User: How does a small protein grip a surface that mixes charged groups, mostly acidic and at home in water, with exposed methionine, isoleucine and tyrosine? That is the problem at this site on a DUF4431 domain-containing protein from Acinetobacter.

Target: MMNLKLILISFLFCSKVFALEQNSYIGQIQVEKFENEQNKTIKYDVISLKNPQNIYIPDEDLNLKNIKKIQLNYMDRKFKIVYKKPAKIICKDLYSADSIYHYTDVICIVDKILYK

Starting minibinder: VKRTKNKVTVKLGPYATLAQRVSEAGTFFFLEYDDPDDRQLEVFEANSENGKKARAIFERALAEQQ

Predicted starting complex, target first:
């Protein structure tokens, strides 16, 4: 009986931590560059993760391993961007690269940016 | 018309596509221009002003292409 209560408390604590990592990412926002086939330089923002992560995309049933950078999609929203400053990015959604406009394996549709 | 598990894509022209992605987080529209001189991707929440316009265009195009 006491072991069950302790196990239940530990399980709830682990579930909270797991949910946070599925929904937010810690690192620094950086501008990256890609030279396309027409020799034009394309610039895009990424969050460069403090620690590499494995990322699961539930709606695609896709596991991505050792992700170090996530391209940011701001949609038609305006965000205050402070480059190379520690930040926490909260993603509204994650999706995998499926076009010539996607330069990382996973893309974050940005909900919120928190600076430290 | 291209369909995947969570995304339906319609053509709007020789260089343009519009896709509806449905996820647990909501519905999004992806407008892609694939002209070599004018390559852009725009993403809108379905409930936004631009998302509502995209939905109307998507539904019309989907009906015409089925």
């Amino acid at each position: 009986m006491m072991n069950l209560k302790l196990i239940l408390i530990s399980f709830l604590f682990c579930s909270k931590v797991f949910a946070l990592e599925q929904n937010s990412y810690i690192g620094q926002i950086q501008v990256e560059k890609f030279e396309n086939e027409q020799n034009k330089t394309i610039k895009y923002d990424v969050i460069s993760l403090k620690n590499p992560q494995n990322i699961y995309i539930p709606d695609e049933d896709l596991n991505l391993k050792n992700i170090k950078k996530i391209q940011l999609n701001y949609m038609d929203r305006k965000f205050k961007i402070v480059y190379k400053k520690p930040a926490k990015i909260i993603c509204k959604d994650l999706y995998s690269a499926d076009s010539i406009y996607h330069y990382t394996d996973v893309i974050c549709i940005v909900d919120k940016i928190l600076y430290k | 018309v291209k369909r995947t598990k969570n995304k339906v894509t319609v053509k709007l022209g020789p260089y343009a596509t519009l896709a509806q992605r449905v996820s647990e987080a909501g519905t999004f529209f992806f407008l892609e221009y694939d002209d070599p001189d004018d390559r852009q991707l725009e993403v809108f929440e379905a409930n936004s002003e631009n998302g509502k316009k995209a939905r109307a265009i998507f539904e019309r195009a989907l009906a015409e292409q089925q």

Advisor: It has to cover greasy surface while compensating polar groups for the water they lose. Every structure and every change in binding discussed here is computed, not measured.

User: Binder Glu24, in a loop, hydrogen-bonds through its backbone to target Asp59, with their negative charges close together. Should E24R bind worse than the start?

Advisor: No, it is predicted to bind better. Arg24 keeps the hydrogen bond and adds a salt bridge to Asp59, probably turning repulsion into attraction. This variant becomes the running best.

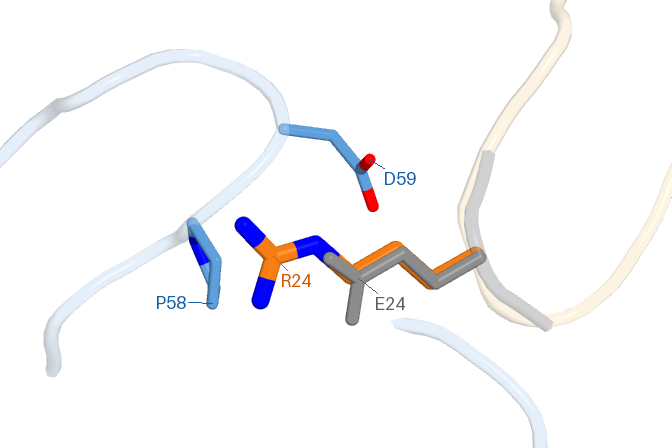
E24R beside target Pro58 and Asp59, with the old side chain gray, the new one orange and target residues blue. Each close-up shows one of several predicted models, with close polar atoms joined by dashes; the discussion ignores those that don't recur across predictions.

User: Binder Glu45, on strand 5, lies against target Met75 and pairs with target Lys92. How does E45P fare?

Advisor: Far worse in the prediction, with no reliable placement on the target. Proline removes the charge and a backbone NH, so it may disrupt both salt bridge and strand.

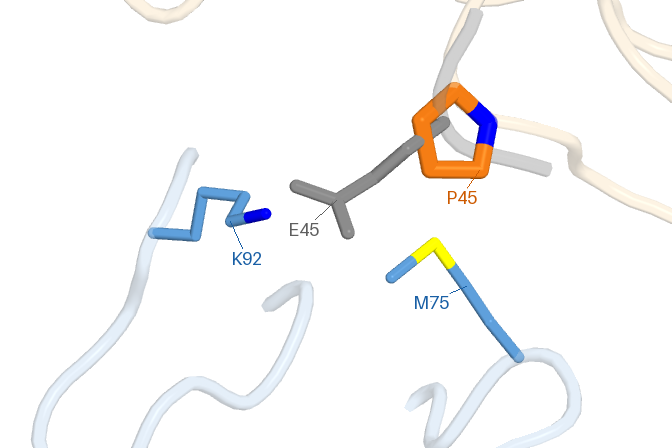
E45P with target Met75 and Lys92.

User: Binder Phe28, on strand 4, nestles among target Met75, Lys92, Asp93 and Ile109. Would F28Y be a gain or a loss?

Advisor: A predicted loss. Tyr28 no longer touches Lys92, and contacts with target Asn73 and Asp76 vanish elsewhere. Accommodating the hydroxyl may shift the binder.

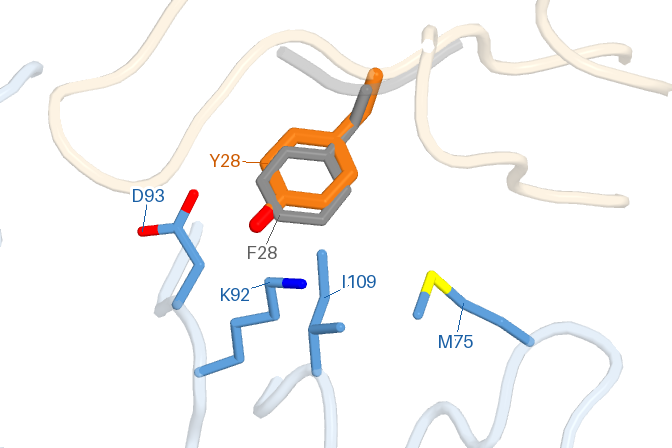
F28Y among target Met75, Lys92, Asp93 and Ile109.

User: Binder Phe44, on strand 5, rests against target Asp76. Is F44V likely to be harmful?

Advisor: Yes, harm is predicted. Val44 makes no lasting contact, and binder Asn50 loses its hydrogen bond to Asp76, although binder Asn6 gains contact with target Asp59. Valine is probably too short here.

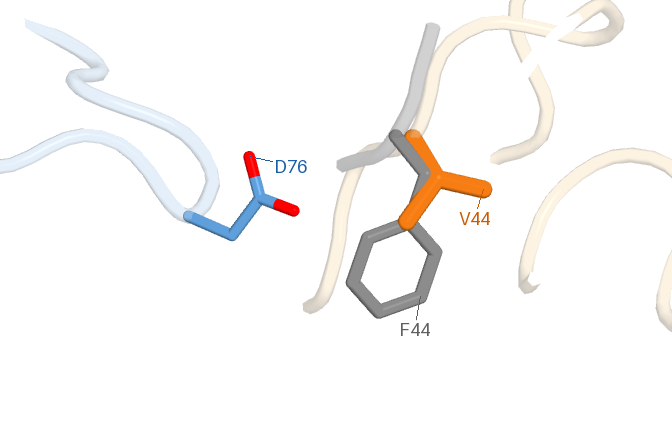
F44V beside target Asp76.

User: Binder Gln40, on strand 5, only grazes target Tyr101. Should Q40W bind worse than the running best?

Advisor: Yes, weaker binding is expected. Trp40 also just brushes Tyr101, so the contacts do not explain the drop.

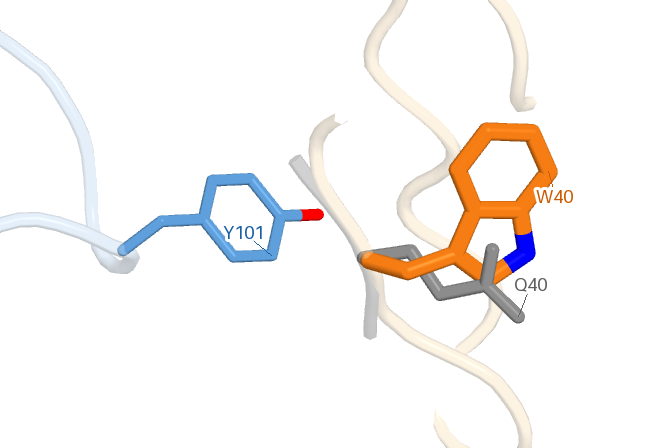
Q40W beside target Tyr101.

User: Binder Lys7, on strand 2, forms a salt bridge with target Asp98. How does K7E compare?

Advisor: It is modelled as worse. Glu7 puts a negative charge near Asp98, and that likely repulsion seems to outweigh a new hydrogen bond from binder Asp34 to target Tyr101.

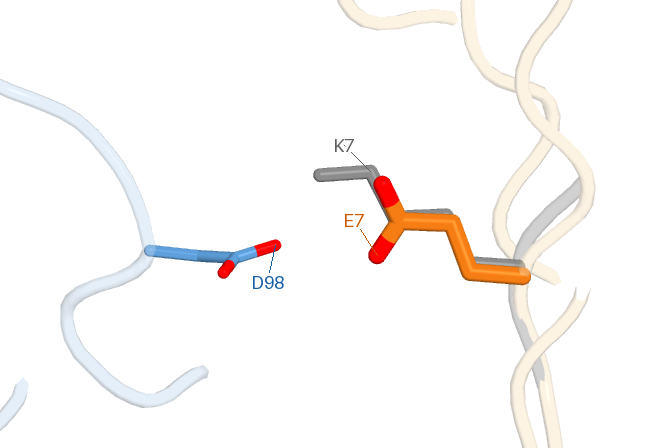
K7E beside target Asp98.

User: Binder Val43, on strand 5, touches target Asn73 and Met75. Is V43A a gain or a loss?

Advisor: A computed loss. Ala43 keeps Met75 and gains a backbone hydrogen bond with target Asp76, but leaves Asn73, while binder Glu45 slips off Met75. A methyl group probably underfills the space.

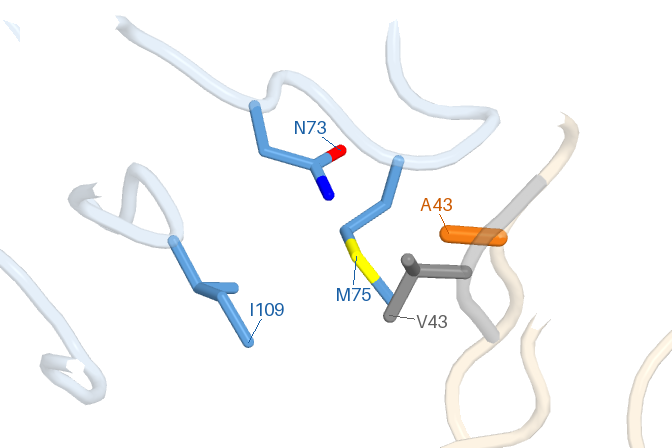
V43A with target Asn73, Met75 and Ile109.

User: Binder Lys7 pairs with target Asp98, binder Tyr33 bonds through its backbone to target Tyr101, and binder Phe44 meets target Asp76. Is K7I+Y33F+F44M likely to hurt?

Advisor: Yes, the predicted harm is large, and no dependable complex emerges. Losing the salt bridge may contribute, but the swaps cannot be separated.

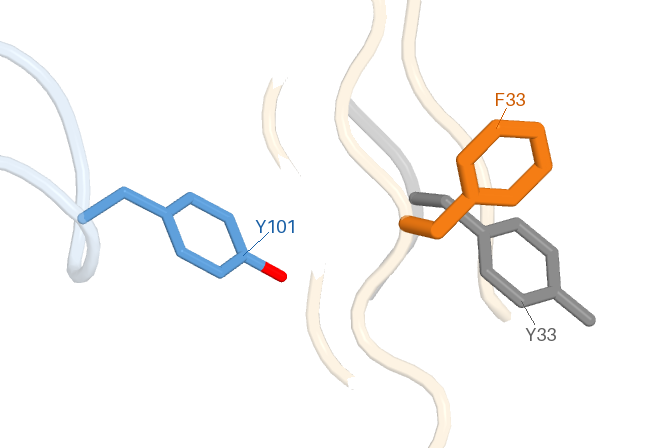
Y33F beside target Tyr101.

User: K7Q+F28Y+R39S alters that same bridge, the ring beside target Met75, and binder loop residue Arg39, which pairs with target Glu37 and leans on target Ile100 and Tyr101. Should it bind worse?

Advisor: Yes, far worse by prediction, with its position uncertain. F28Y is already unfavorable alone, and removing positive partners for the target's acids plausibly adds to the cost.

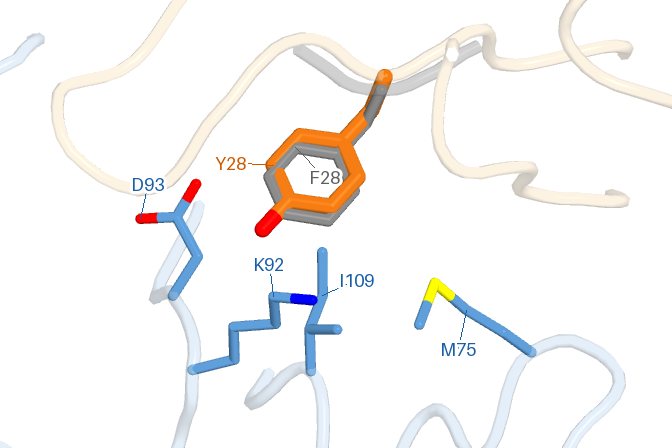
F28Y with target Met75, Lys92, Asp93 and Ile109.

User: How does F28L fare, replacing the binder ring amid target Met75, Lys92, Asp93 and Ile109?

Advisor: It is predicted to fare worse. Leu28 reaches only Ile109, and binder Phe44 and Asn50 let go of target Asp76. Hydrophobicity alone seems insufficient without the broad, flat ring.

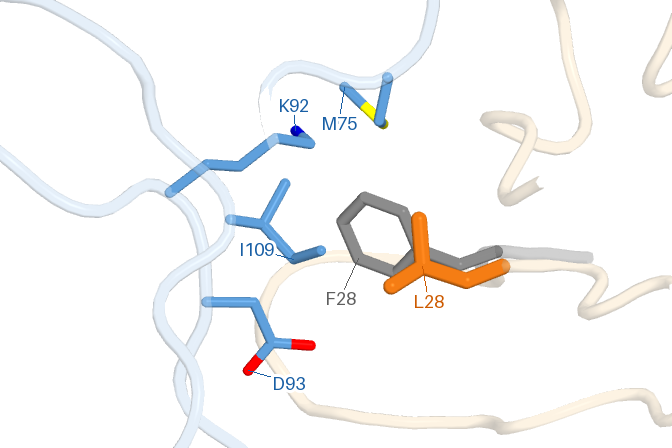
F28L among target Met75, Lys92, Asp93 and Ile109.

User: Binder Ser23, on strand 3, touches target Asp59 and hydrogen-bonds to target Asp93. Would S23R be a gain or a loss?

Advisor: A predicted gain. Arg23 forms salt bridges with target Asp59, Glu60 and Asp93 and hydrogen-bonds to the backbone of target Leu94. Binder Arg21 gives up Glu60, Asp93 and Leu94 and pairs with target Asp98 instead. The long, positive side chains probably cover this acidic patch better together. S23R joins E24R in the running best.

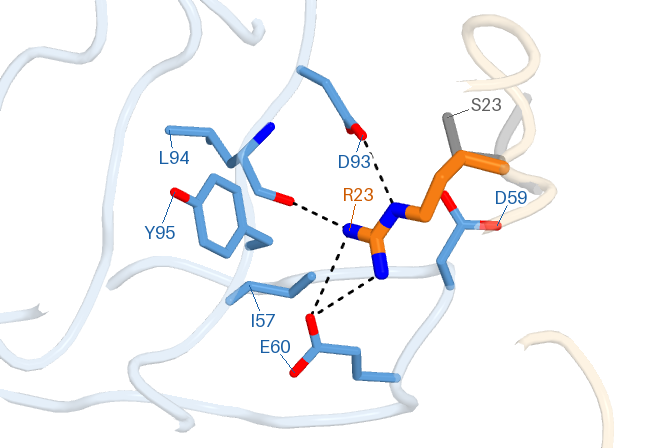
S23R with target Ile57, Asp59, Glu60, Asp93, Leu94 and Tyr95.

User: Binder Glu32, on strand 4, lies against target Tyr101, which binder loop residue Asp34 skims, and binder Phe44 meets target Asp76. Is E32N+D34K+F44V likely to be harmful?

Advisor: Yes, it is expected to be very harmful, and no trustworthy arrangement is found. F44V is unfavorable alone in the earlier design, but the other swaps' shares are unknown.

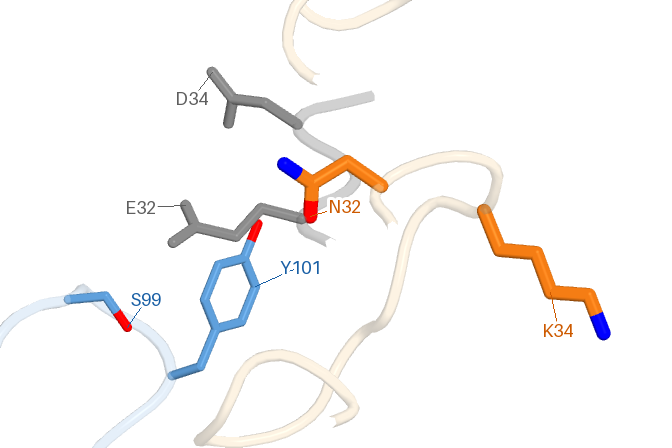
E32N and D34K, laid onto the earlier design's pose, near target Ser99 and Tyr101.

User: Binder Val43, Phe44 and Glu45 together contact target Asn73, Met75, Asp76 and Lys92. Should V43L+F44N+E45F bind worse than the running best?

Advisor: Yes, it is computed to be far worse, without a convincing fit. The bulkier leucine, the loss of the Phe44 ring and the missing salt bridge could each matter.

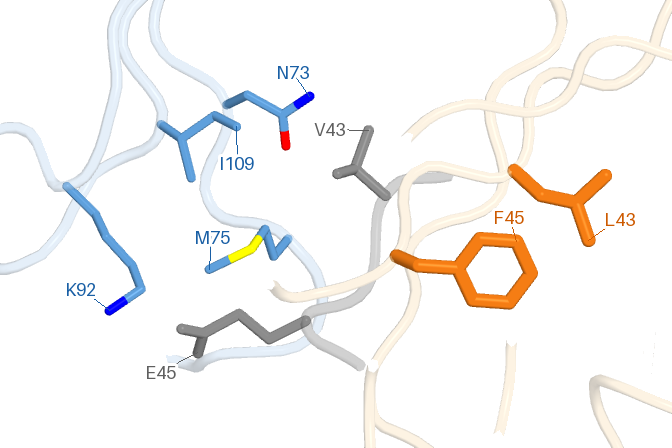
E45F and V43L, laid onto the earlier design's pose, near target Asn73, Met75, Lys92 and Ile109.

User: With Arg23 in place, binder Phe28 still touches target Met75, Lys92, Asp93 and Ile109. How does F28L fare now?

Advisor: Far worse, according to the prediction. Leu28 retains only a glancing contact with Asp93. The added salt bridges apparently cannot substitute for the ring.

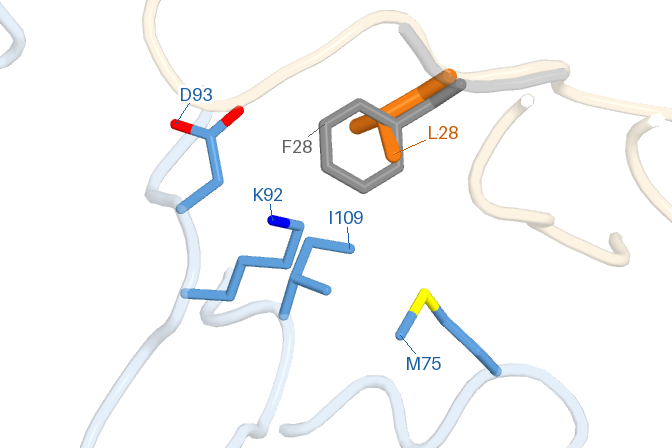
F28L with target Met75, Lys92, Asp93 and Ile109.

User: Binder Arg23 engages target Asp59, Glu60, Asp93 and the Leu94 backbone. Is R23L a gain or a loss?

Advisor: A large predicted loss, leaving the binding geometry unresolved. Leucine offers neither charge nor side-chain hydrogen bonds, and may screen those acids from water without compensating them.

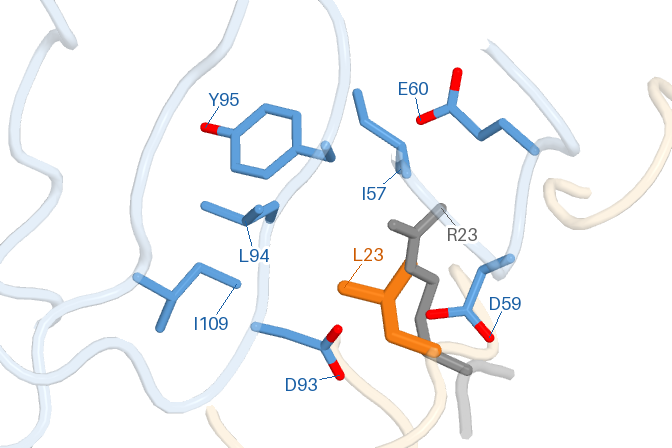
R23L near target Asp59, Glu60, Asp93 and Leu94.

User: Binder Val43 sits against target Asn73 and Met75. Is V43K likely to hurt?

Advisor: Yes, severe harm is predicted, with no credible docking. Lysine is probably too long and too charged for this snug spot, despite the acids nearby.

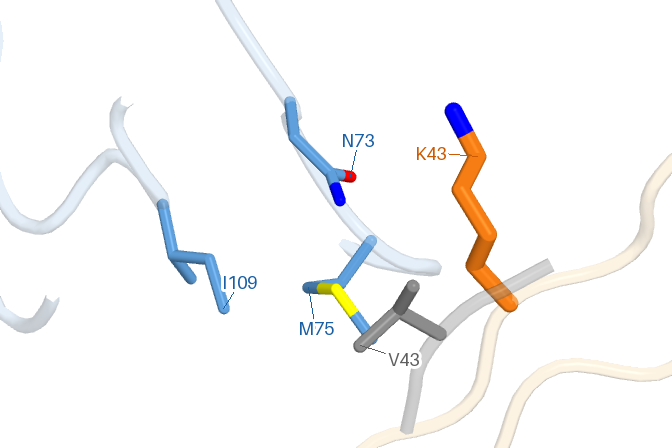
V43K with target Asn73, Met75 and Ile109.

User: Binder Arg23 bridges the target's acids, binder loop residue Pro36 brushes target Gln38 and Lys40, and binder Gln40 grazes target Tyr101. Should R23N+P36H+Q40H bind worse?

Advisor: Yes, it is predicted to. Asn23 touches target Asp59 and hydrogen-bonds to target Asp93, much as serine does, while His36 has no stable contact and His40 remains marginal. Binder Arg21 leaves target Asp98 for Glu60, Asp93 and Tyr95, and binder Tyr33 and Leu41 lose Tyr101. Undoing the arginine network is a plausible cause, though the histidines may contribute.

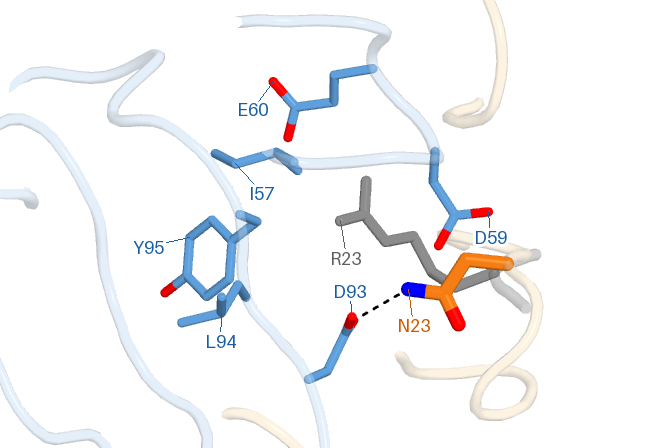
R23N near target Asp59, Glu60, Asp93 and Tyr95.

User: Binder Phe44 meets target Asp76, binder Glu45 contacts target Met75 and Lys92, and the binder's helical Ile57 has no persistent target contact. How does F44W+E45D+I57E fare?

Advisor: It is predicted to fare better, and all three swaps are kept. Trp44 rests on Asp76, Asp45 keeps the Lys92 salt bridge but leaves Met75, and Glu57 still makes no lasting contact. The larger ring may help, but the contacts do not clearly explain the gain, and no swap is isolated.

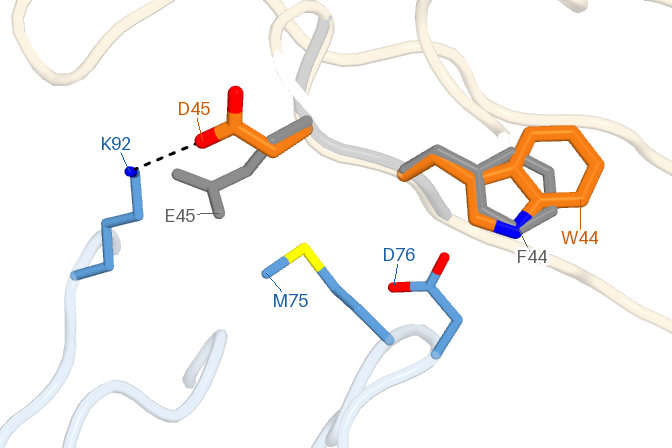
E45D and F44W with target Met75, Asp76 and Lys92.

User: Which design is best overall?

Advisor: E24R+S23R+F44W+E45D+I57E, which is predicted to bind far better than the start, with a confidently modelled interface.

Its sequence: VKRTKNKVTVKLGPYATLAQRVRRAGTFFFLEYDDPDDRQLEVWDANSENGKKARAEFERALAEQQ

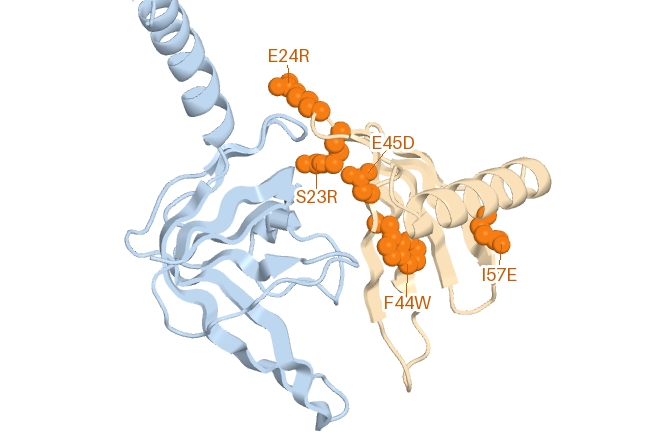
The whole final complex, with the target pale blue, the binder pale orange and side chains that differ from the start as orange spheres.

User: What does this target want from a binder?

Advisor: The predictions favor positive side chains aimed at particular acids: binder Arg23 among target Asp59, Glu60 and Asp93, binder Arg24 at Asp59, and binder Lys7 and Arg21 at target Asp98. Target Lys92 takes the opposite charge, aspartate or glutamate at binder position 45.

They also favor well-fitted hydrophobic groups, with binder Phe28 and Val43 around target Met75, and a large aromatic at binder position 44 against target Asp76. Binder Phe30 covers target Tyr95, and binder Glu32, Tyr33, Arg39 and Leu41 surround target Tyr101, though none of these is tested alone.

On the binder, the predictions argue against acids at 7 or 24, leucine at 23, leucine or tyrosine at 28, tryptophan at 40, alanine or lysine at 43, valine at 44 and proline at 45.